Target, an MSP domain-containing protein from Strongyloidea: MALMATPNSLIFDAKGGKAQYTLINSSQTNLVYKLKCNNYVNYKFSMMEGYIGAGDKQNIEITRTKGPPGKDLFFLHYAVAPEGSKNPQEVCTYVKPIATIFVDMYAYL

Starting design, a 76-residue minibinder: EEPVPWWLEVFAREYVDFRLAKGEIGNRADAVFEDMMEQFLMLLEEDHPGKYSEADKARLRRLGRRVFDRVLAERQ

Modelled complex:
């Protein structure tokens, strides 16, 4: 597994709150990722794309705004970063991903 | 037979594994397939606005059905 991520699911108060999500690049290569969510109305992410160097980690803070309880999903694609690339947003439109990581987000009243 | 696009295949393999690891498929495979396609098509439209017609989406749904069933069978 080139990219490790934790936790596998997140729990929020439906009225709002914050949670932390950690990506760890356990590989020997630079990785690029892009994150997508099915509900940008209630969820904001501190980072939506970026590079993670070999052995490095990235923390993503997720902020939920007030809204109805339920279940939502975010996921990320990651790939080996092309040598010399500088724009992760652009790179993620054309590189073939190694894998996708899915995360459920639950909101309770 | 039309080949499944690689990005749909990757998405389906990871999605099925994710749901199986959580015990969320069981006898509800059709519902899980529909949820998968909803997420996939929403993502596709977000990345490539206006590129895919309703006919394209229907075609992708048929291909998605095929890969989902194959992947699920391989995991059993």
């Amino acid at each position: 597994m080139a990219l490790m991520a934790t936790p596998n699911s997140l729990i929020f108060d439906a009225k709002g709150g914050k949670a932390q999500y950690t990506l760890i690049n356990s590989s020997q290569t630079n990785l690029v990722y892009k994150l997508k969510c099915n509900n940008y109305v209630n969820y904001k992410f501190s980072m939506m794309e970026g590079y993670i160097g070999a052995g490095d980690k990235q923390n993503i803070e997720i902020t939920r705004t007030k809204g109805p309880p339920g279940k939502d999903l975010f996921f990320l694609h990651y790939a080996v970063a092309p040598e010399g690339s500088k724009n992760p947003q652009e790179v993620c439109t054309y590189v073939k991903p190694i894998a996708t990581i899915f995360v459920d987000m639950y909101a309770y009243l | 037979e039309e080949p499944v696009p690689w990005w749909l295949e990757v998405f389906a393999r990871e999605y099925v594994d994710f749901r199986l690891a959580k015990g969320e498929i069981g006898n509800r495979a059709d519902a899980v397939f529909e949820d998968m396609m909803e997420q996939f098509l929403m993502l596709l439209e977000e990345d490539h606005p206006g590129k895919y017609s309703e006919a394209d989406k229907a075609r992708l749904r048929r291909l998605g059905r095929r890969v989902f069933d194959r992947v699920l069978a391989e995991r059993q």

The site lies mostly on the target's β-strands, where hydrophobic Leu73, Phe75 and Phe102 sit among Lys34, Lys36, Lys71, His77 and Asp104. A target loop adds Lys96 and Pro97. The binder meets this surface with helix 1, helix 2 and the loop between them. All structures and binding effects described here are computed predictions, not measurements.

## Mutant 1

Problem: The starting design is the first incumbent, the best design so far. How does D47Q, in binder helix 2, compare?

Solution: It is predicted to bind worse and is dropped. Binder Asp47 forms salt bridges with target Lys34 and Lys36, which neutral glutamine cannot do. Lost charge pairing is the likely cause, though the mutant cannot be placed reliably on the target.

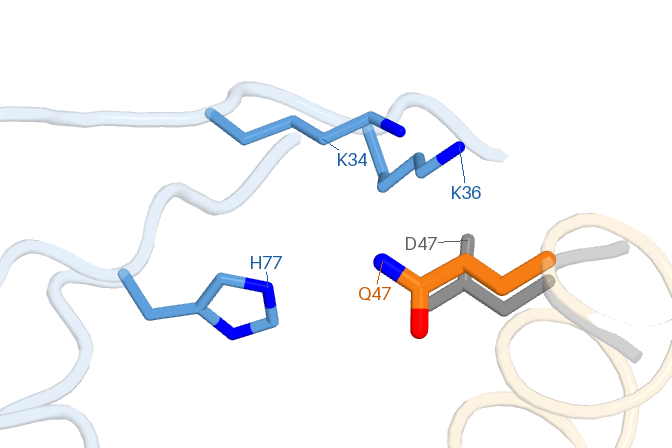
D47Q near target Lys34, Lys36 and His77, with the old side chain gray, the new one orange and target residues blue. Each close-up shows one of several predicted models, with close polar atoms joined by dashes; only those that persist from model to model count as bonds in the text.

## Mutant 2

Problem: What does W6D, early in binder helix 1, do?

Solution: Predicted binding is improved, and W6D joins the incumbent. Binder Trp6 rests against target Lys96 and Pro97, whereas Asp6 forms a salt bridge with Lys96. Binder Val10 also gains contact with target Ala99. Either the new charge or the removal of a bulky ring could explain the gain.

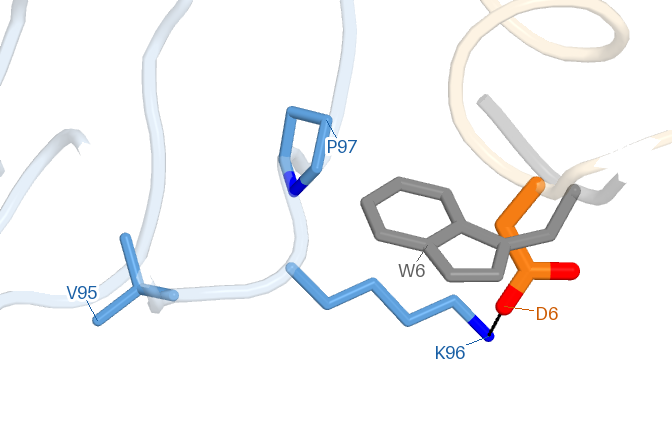
W6D beside target Val95, Lys96 and Pro97.

## Mutant 3

Problem: How does D6G+L43T, with one mutation in each binder helix, fare?

Solution: Predicted binding is essentially unchanged, so the incumbent stays. Binder Gly6 gives up the salt bridge to target Lys96, and Thr43 keeps target Lys36 but loses Phe75 and His77. Binder Val10 also leaves target Ala99. New contacts may compensate: binder Gln39 reaches target Phe75, and binder His48 hydrogen-bonds to the backbone of target Thr93.

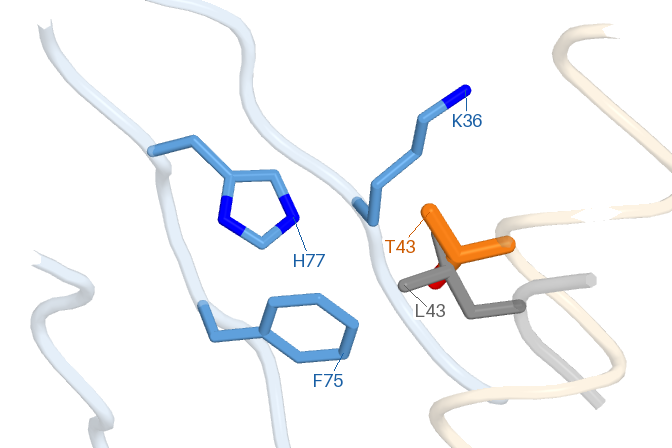
L43T with target Lys36, Phe75 and His77.

## Mutant 4

Problem: What follows from K22L, late in binder helix 1?

Solution: The calculation disfavors it, and the binder keeps Lys22. That lysine forms a salt bridge with target Asp104 and a hydrogen bond to Tyr106. Leucine can make neither and only grazes Asp104, suggesting that the charged amino group is what counts here.

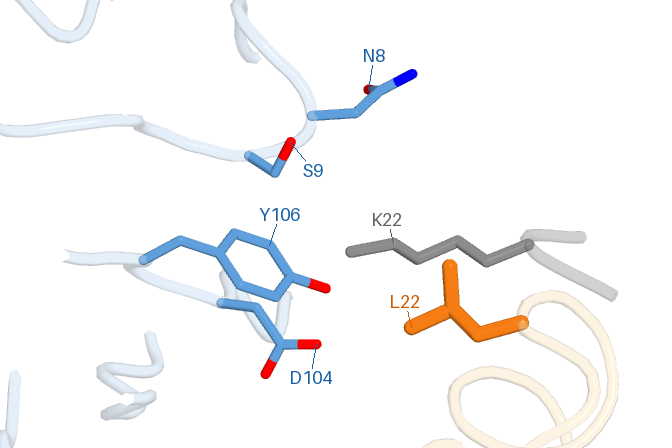
K22L among target Asn8, Ser9, Asp104 and Tyr106.

## Mutant 5

Problem: E14L replaces an acid in binder helix 1 with a hydrophobic residue. What is the effect?

Solution: The mutant is predicted to bind far worse and is set aside. Binder Glu14 lies against target Ala99, Thr100 and Phe102, while the leucine mutant yields no trustworthy arrangement. The position may prefer a polar side chain, but the old contacts alone do not explain so large a loss.

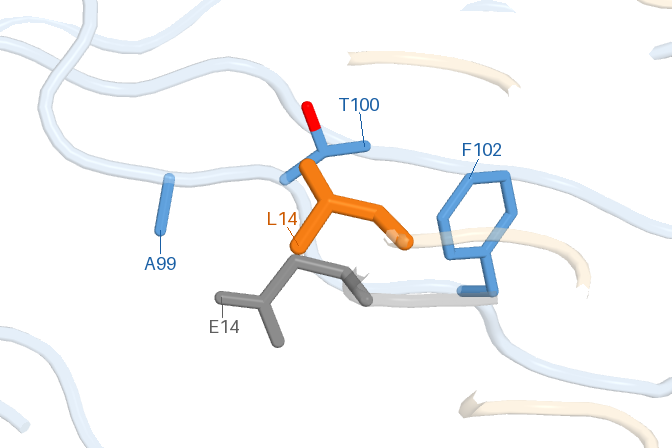
E14L next to target Ala99, Thr100 and Phe102.

## Mutant 6

Problem: How does E46R, in binder helix 2, compare with the incumbent?

Solution: Predicted binding is greatly reduced, and the incumbent stands. Binder Glu46 forms a salt bridge with target Lys36. Arginine would bring a positive charge toward that lysine, so repulsion is plausible, although the mutant's contacts remain uncertain.

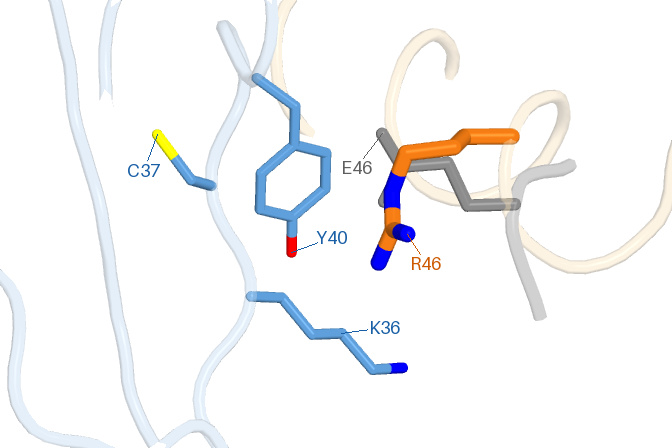
E46R near target Lys36, Cys37 and Tyr40.

## Mutant 7

Problem: Y15V+E24S alters binder helix 1 and the following loop. What happens?

Solution: The pair is strongly disfavored by the calculation and is discarded. In the incumbent, Tyr15 leans on target Phe102 and Glu24 forms a salt bridge with target Lys71. The mutant has no dependable modelled placement. Losing the aromatic ring, the negative charge or both could be responsible.

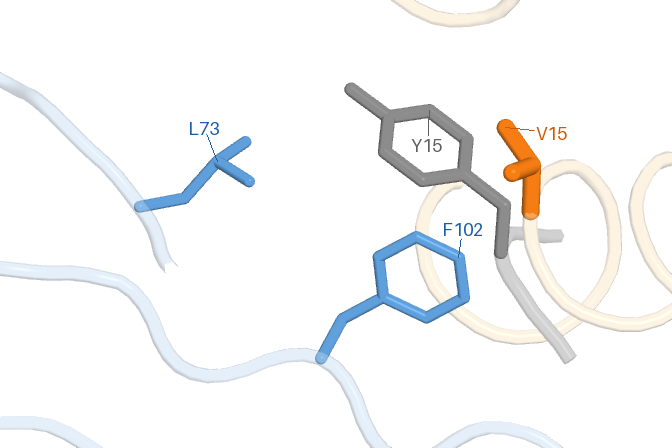
Y15V beside target Leu73 and Phe102.

## Mutant 8

Problem: What is the effect of F18Y+E46Q, in binder helices 1 and 2?

Solution: It is predicted to bind about as well as the incumbent, which stays. Binder Tyr18 preserves the phenylalanine's packing against target Phe102, Val103 and Asp104, adding hydrogen bonds to the backbone of target Asn8 and Asp104. Binder Gln46 holds target Lys36 by a hydrogen bond in place of a salt bridge. Both mutations may be tolerated, or their effects may cancel.

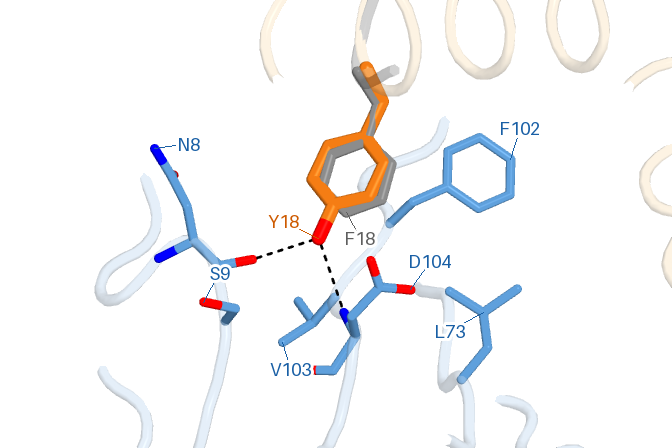
F18Y with target Asn8, Ser9, Leu73, Phe102, Val103 and Asp104.

## Mutant 9

Problem: How does E24T, in the binder's loop, fare?

Solution: It is predicted to bind far worse, so the binder retains Glu24. This glutamate sits near the like-charged target Asp104 but also pairs with target Lys71. The threonine mutant's position on the target is unresolved. Together with mutant 7, the result suggests that the salt bridge outweighs the nearby repulsion.

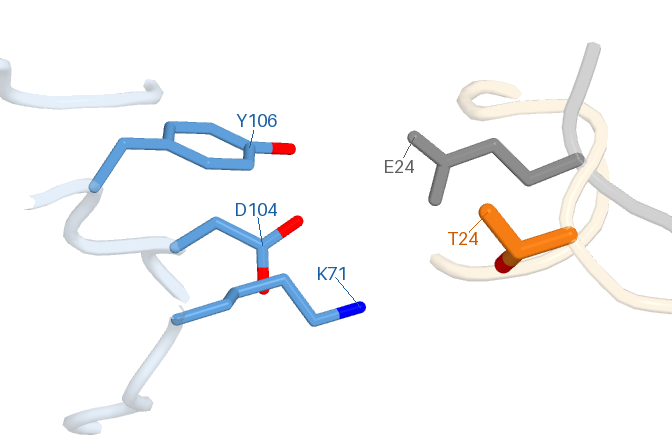
E24T near target Lys71, Asp104 and Tyr106.

## Mutant 10

Problem: E14S+Q39L changes one residue in each binder helix. What results?

Solution: Predicted binding is greatly improved, and both mutations enter the incumbent. Binder Ser14 loses the glutamate's contact with target Ala99, keeps Thr100 and Phe102, and adds a hydrogen bond to the Thr100 backbone. Binder Leu39 covers target Leu73 and Phe75, where glutamine meets only Leu73. A short polar group at the strand and broader hydrophobic packing may both help, but their shares cannot be separated.

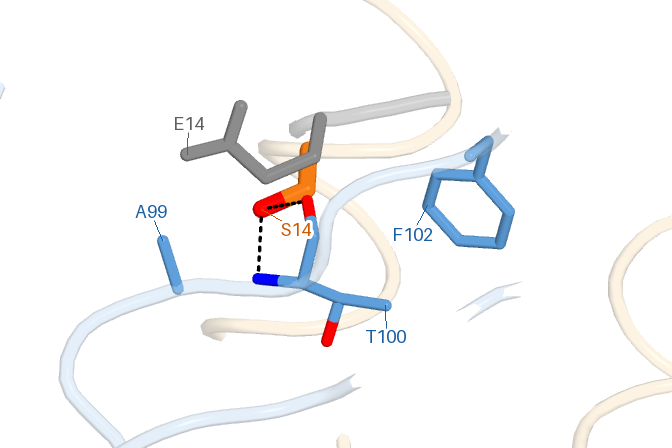
E14S against target Ala99, Thr100 and Phe102.

## Mutant 11

Problem: What does D6A+F18Y, within binder helix 1, do?

Solution: Predicted binding is roughly unchanged, and neither mutation is kept. In this incumbent, Asp6 simply rests against target Lys96, and Ala6 just brushes target Pro97. Binder Tyr18 hydrogen-bonds to target Asp104 and retains Phe102 but loses Val103. Binder Arg19 parts from target Asp104 and the like-charged Lys71, and binder Lys22 loses its bond to target Tyr106. Gains and losses appear to balance.

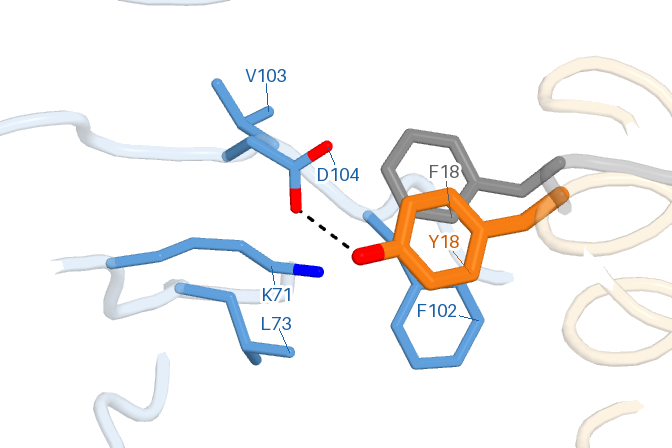
F18Y among target Lys71, Leu73, Phe102, Val103 and Asp104.

## Mutant 12

Problem: How does R19L+D47K, spanning both binder helices, compare?

Solution: The calculation strongly disfavors it, leaving the incumbent in place. Binder Leu19 lacks the arginine's salt bridge to target Asp104 and finds no lasting partner. Binder Lys47 still touches target Thr93 and hydrogen-bonds to the Cys92 backbone, but the bridges to target Lys34 and Lys36 vanish. Binder Phe18 and Lys22 also lose target Val103 and Tyr106, respectively. Broken charge pairs probably drive the decline, though neither mutation is isolated.

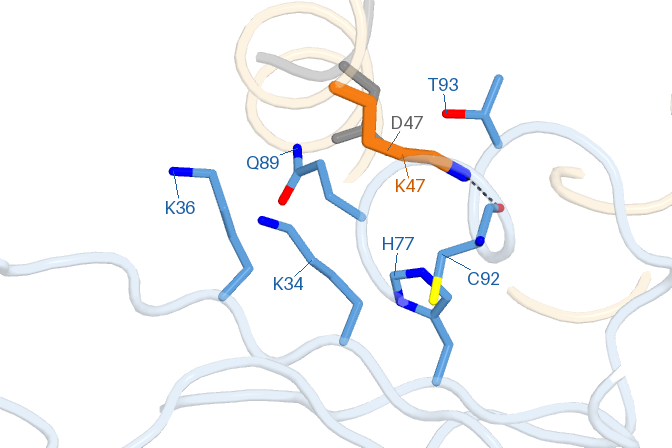
D47K with target Lys34, Lys36, His77, Gln89, Cys92 and Thr93.

## Mutant 13

Problem: W7D+S14D puts two aspartates in binder helix 1. What happens?

Solution: The mutant is predicted to bind better and becomes the incumbent. Binder Trp7 lies on target Pro97, which Asp7 hardly reaches. Binder Asp14 keeps the serine's contacts, including the hydrogen bond to the target's Thr100 backbone, and adds target Ala99. That fuller fit may help, as may extra negative charge near a lysine-rich site, but the gain belongs to the pair.

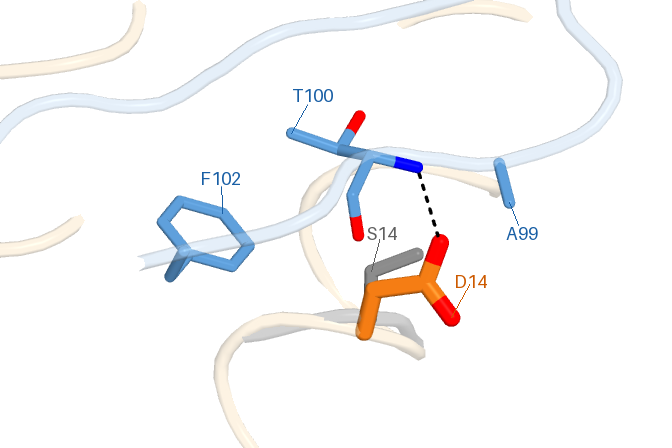
S14D beside target Ala99, Thr100 and Phe102.

## Mutant 14

Problem: What follows from D6Y+F18M, in binder helix 1?

Solution: Predicted binding is sharply reduced, and the pair is dropped. Binder Tyr6 touches target Pro97 as well as Lys96, but Met18 keeps only target Phe102, losing Val103 and Asp104. Binder Arg19 leaves target Asp104 and Lys71, and binder Lys22 no longer bonds to target Tyr106. An aromatic ring at position 18 may support this region, although D6Y could share the blame.

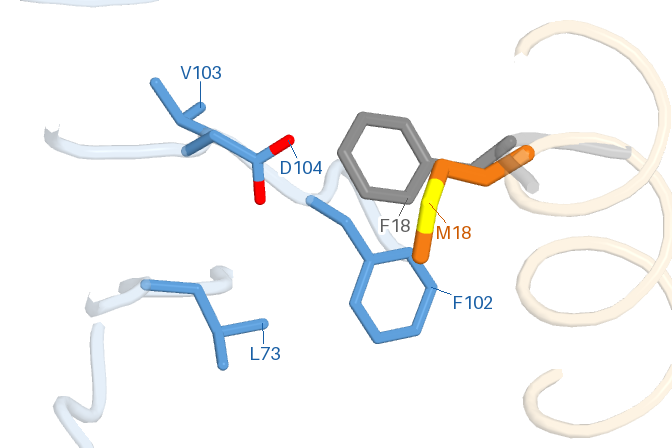
F18M near target Leu73, Phe102, Val103 and Asp104.

## Mutant 15

Problem: How does V10I, in binder helix 1, fare?

Solution: The calculation shows no clear preference, so the binder keeps Val10. Both β-branched side chains sit against target Pro97 and Ala99, and isoleucine's extra carbon seems to add little.

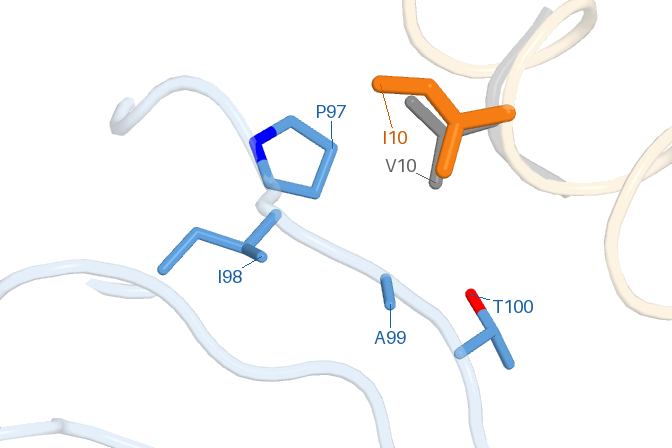
V10I with target Pro97, Ile98, Ala99 and Thr100.

## Mutant 16

Problem: L43E replaces a hydrophobic residue in binder helix 2 with an acid. What is the effect?

Solution: It is favored by the calculation and carried forward. Binder Glu43 preserves the leucine's packing against target Lys36, Phe75 and His77 and adds a hydrogen bond to His77. Binder Phe11 also reaches that histidine, while binder Asp47 loses target Thr93. Glutamate probably suits this mixed surface because its carbon stem packs while its tip accepts a hydrogen bond.

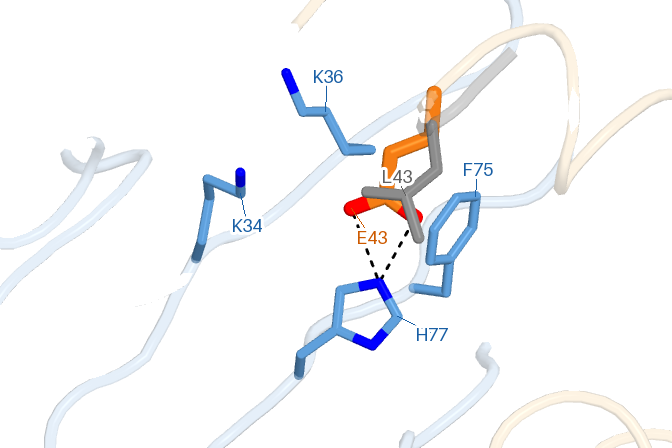
L43E among target Lys34, Lys36, Phe75 and His77.

## What the target wants

The best design overall carries W6D+W7D+E14D+Q39L+L43E and is predicted to bind far better than the start.

Final sequence: EEPVPDDLEVFARDYVDFRLAKGEIGNRADAVFEDMMELFLMELEEDHPGKYSEADKARLRRLGRRVFDRVLAERQ

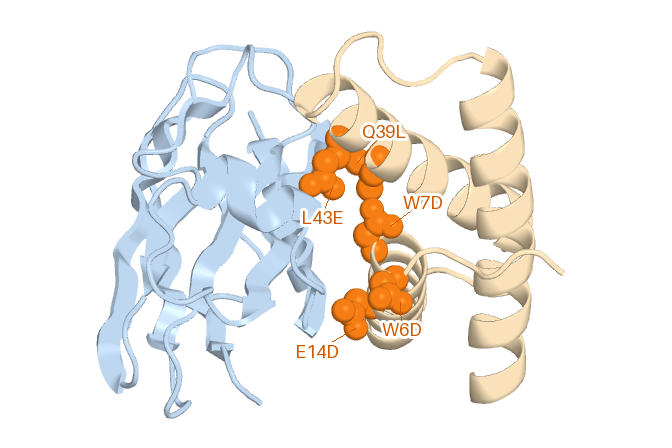
The final complex, with the target pale blue, the binder pale orange and side chains that differ from the start as orange spheres.

The predictions favor a hydrophobic center bordered by matched charges. In the confidently modelled final interface, binder Phe11, Tyr15, Phe18, Leu39 and Met42 cover the target patch of Leu73, Phe75 and Phe102. Binder position 18 appears to suit an aromatic ring. The favored designs have a short polar residue at 14, bonding to the target's Thr100 backbone, and the best adds glutamate at 43, bonding to target His77.

Around that center, the predictions favor binder acids at 24, facing target Lys71, and at 47, facing target Lys34 and Lys36. Binder position 46 takes glutamate or possibly glutamine, while binder Lys22 and Arg19 pair with target Asp104. Binder position 6 seems to accept several small residues, and position 10 either valine or isoleucine.

The calculations argue against positive charge at binder position 46 and probably 47, removal of the acids at 24 or 47, and leucine at 14 or 22.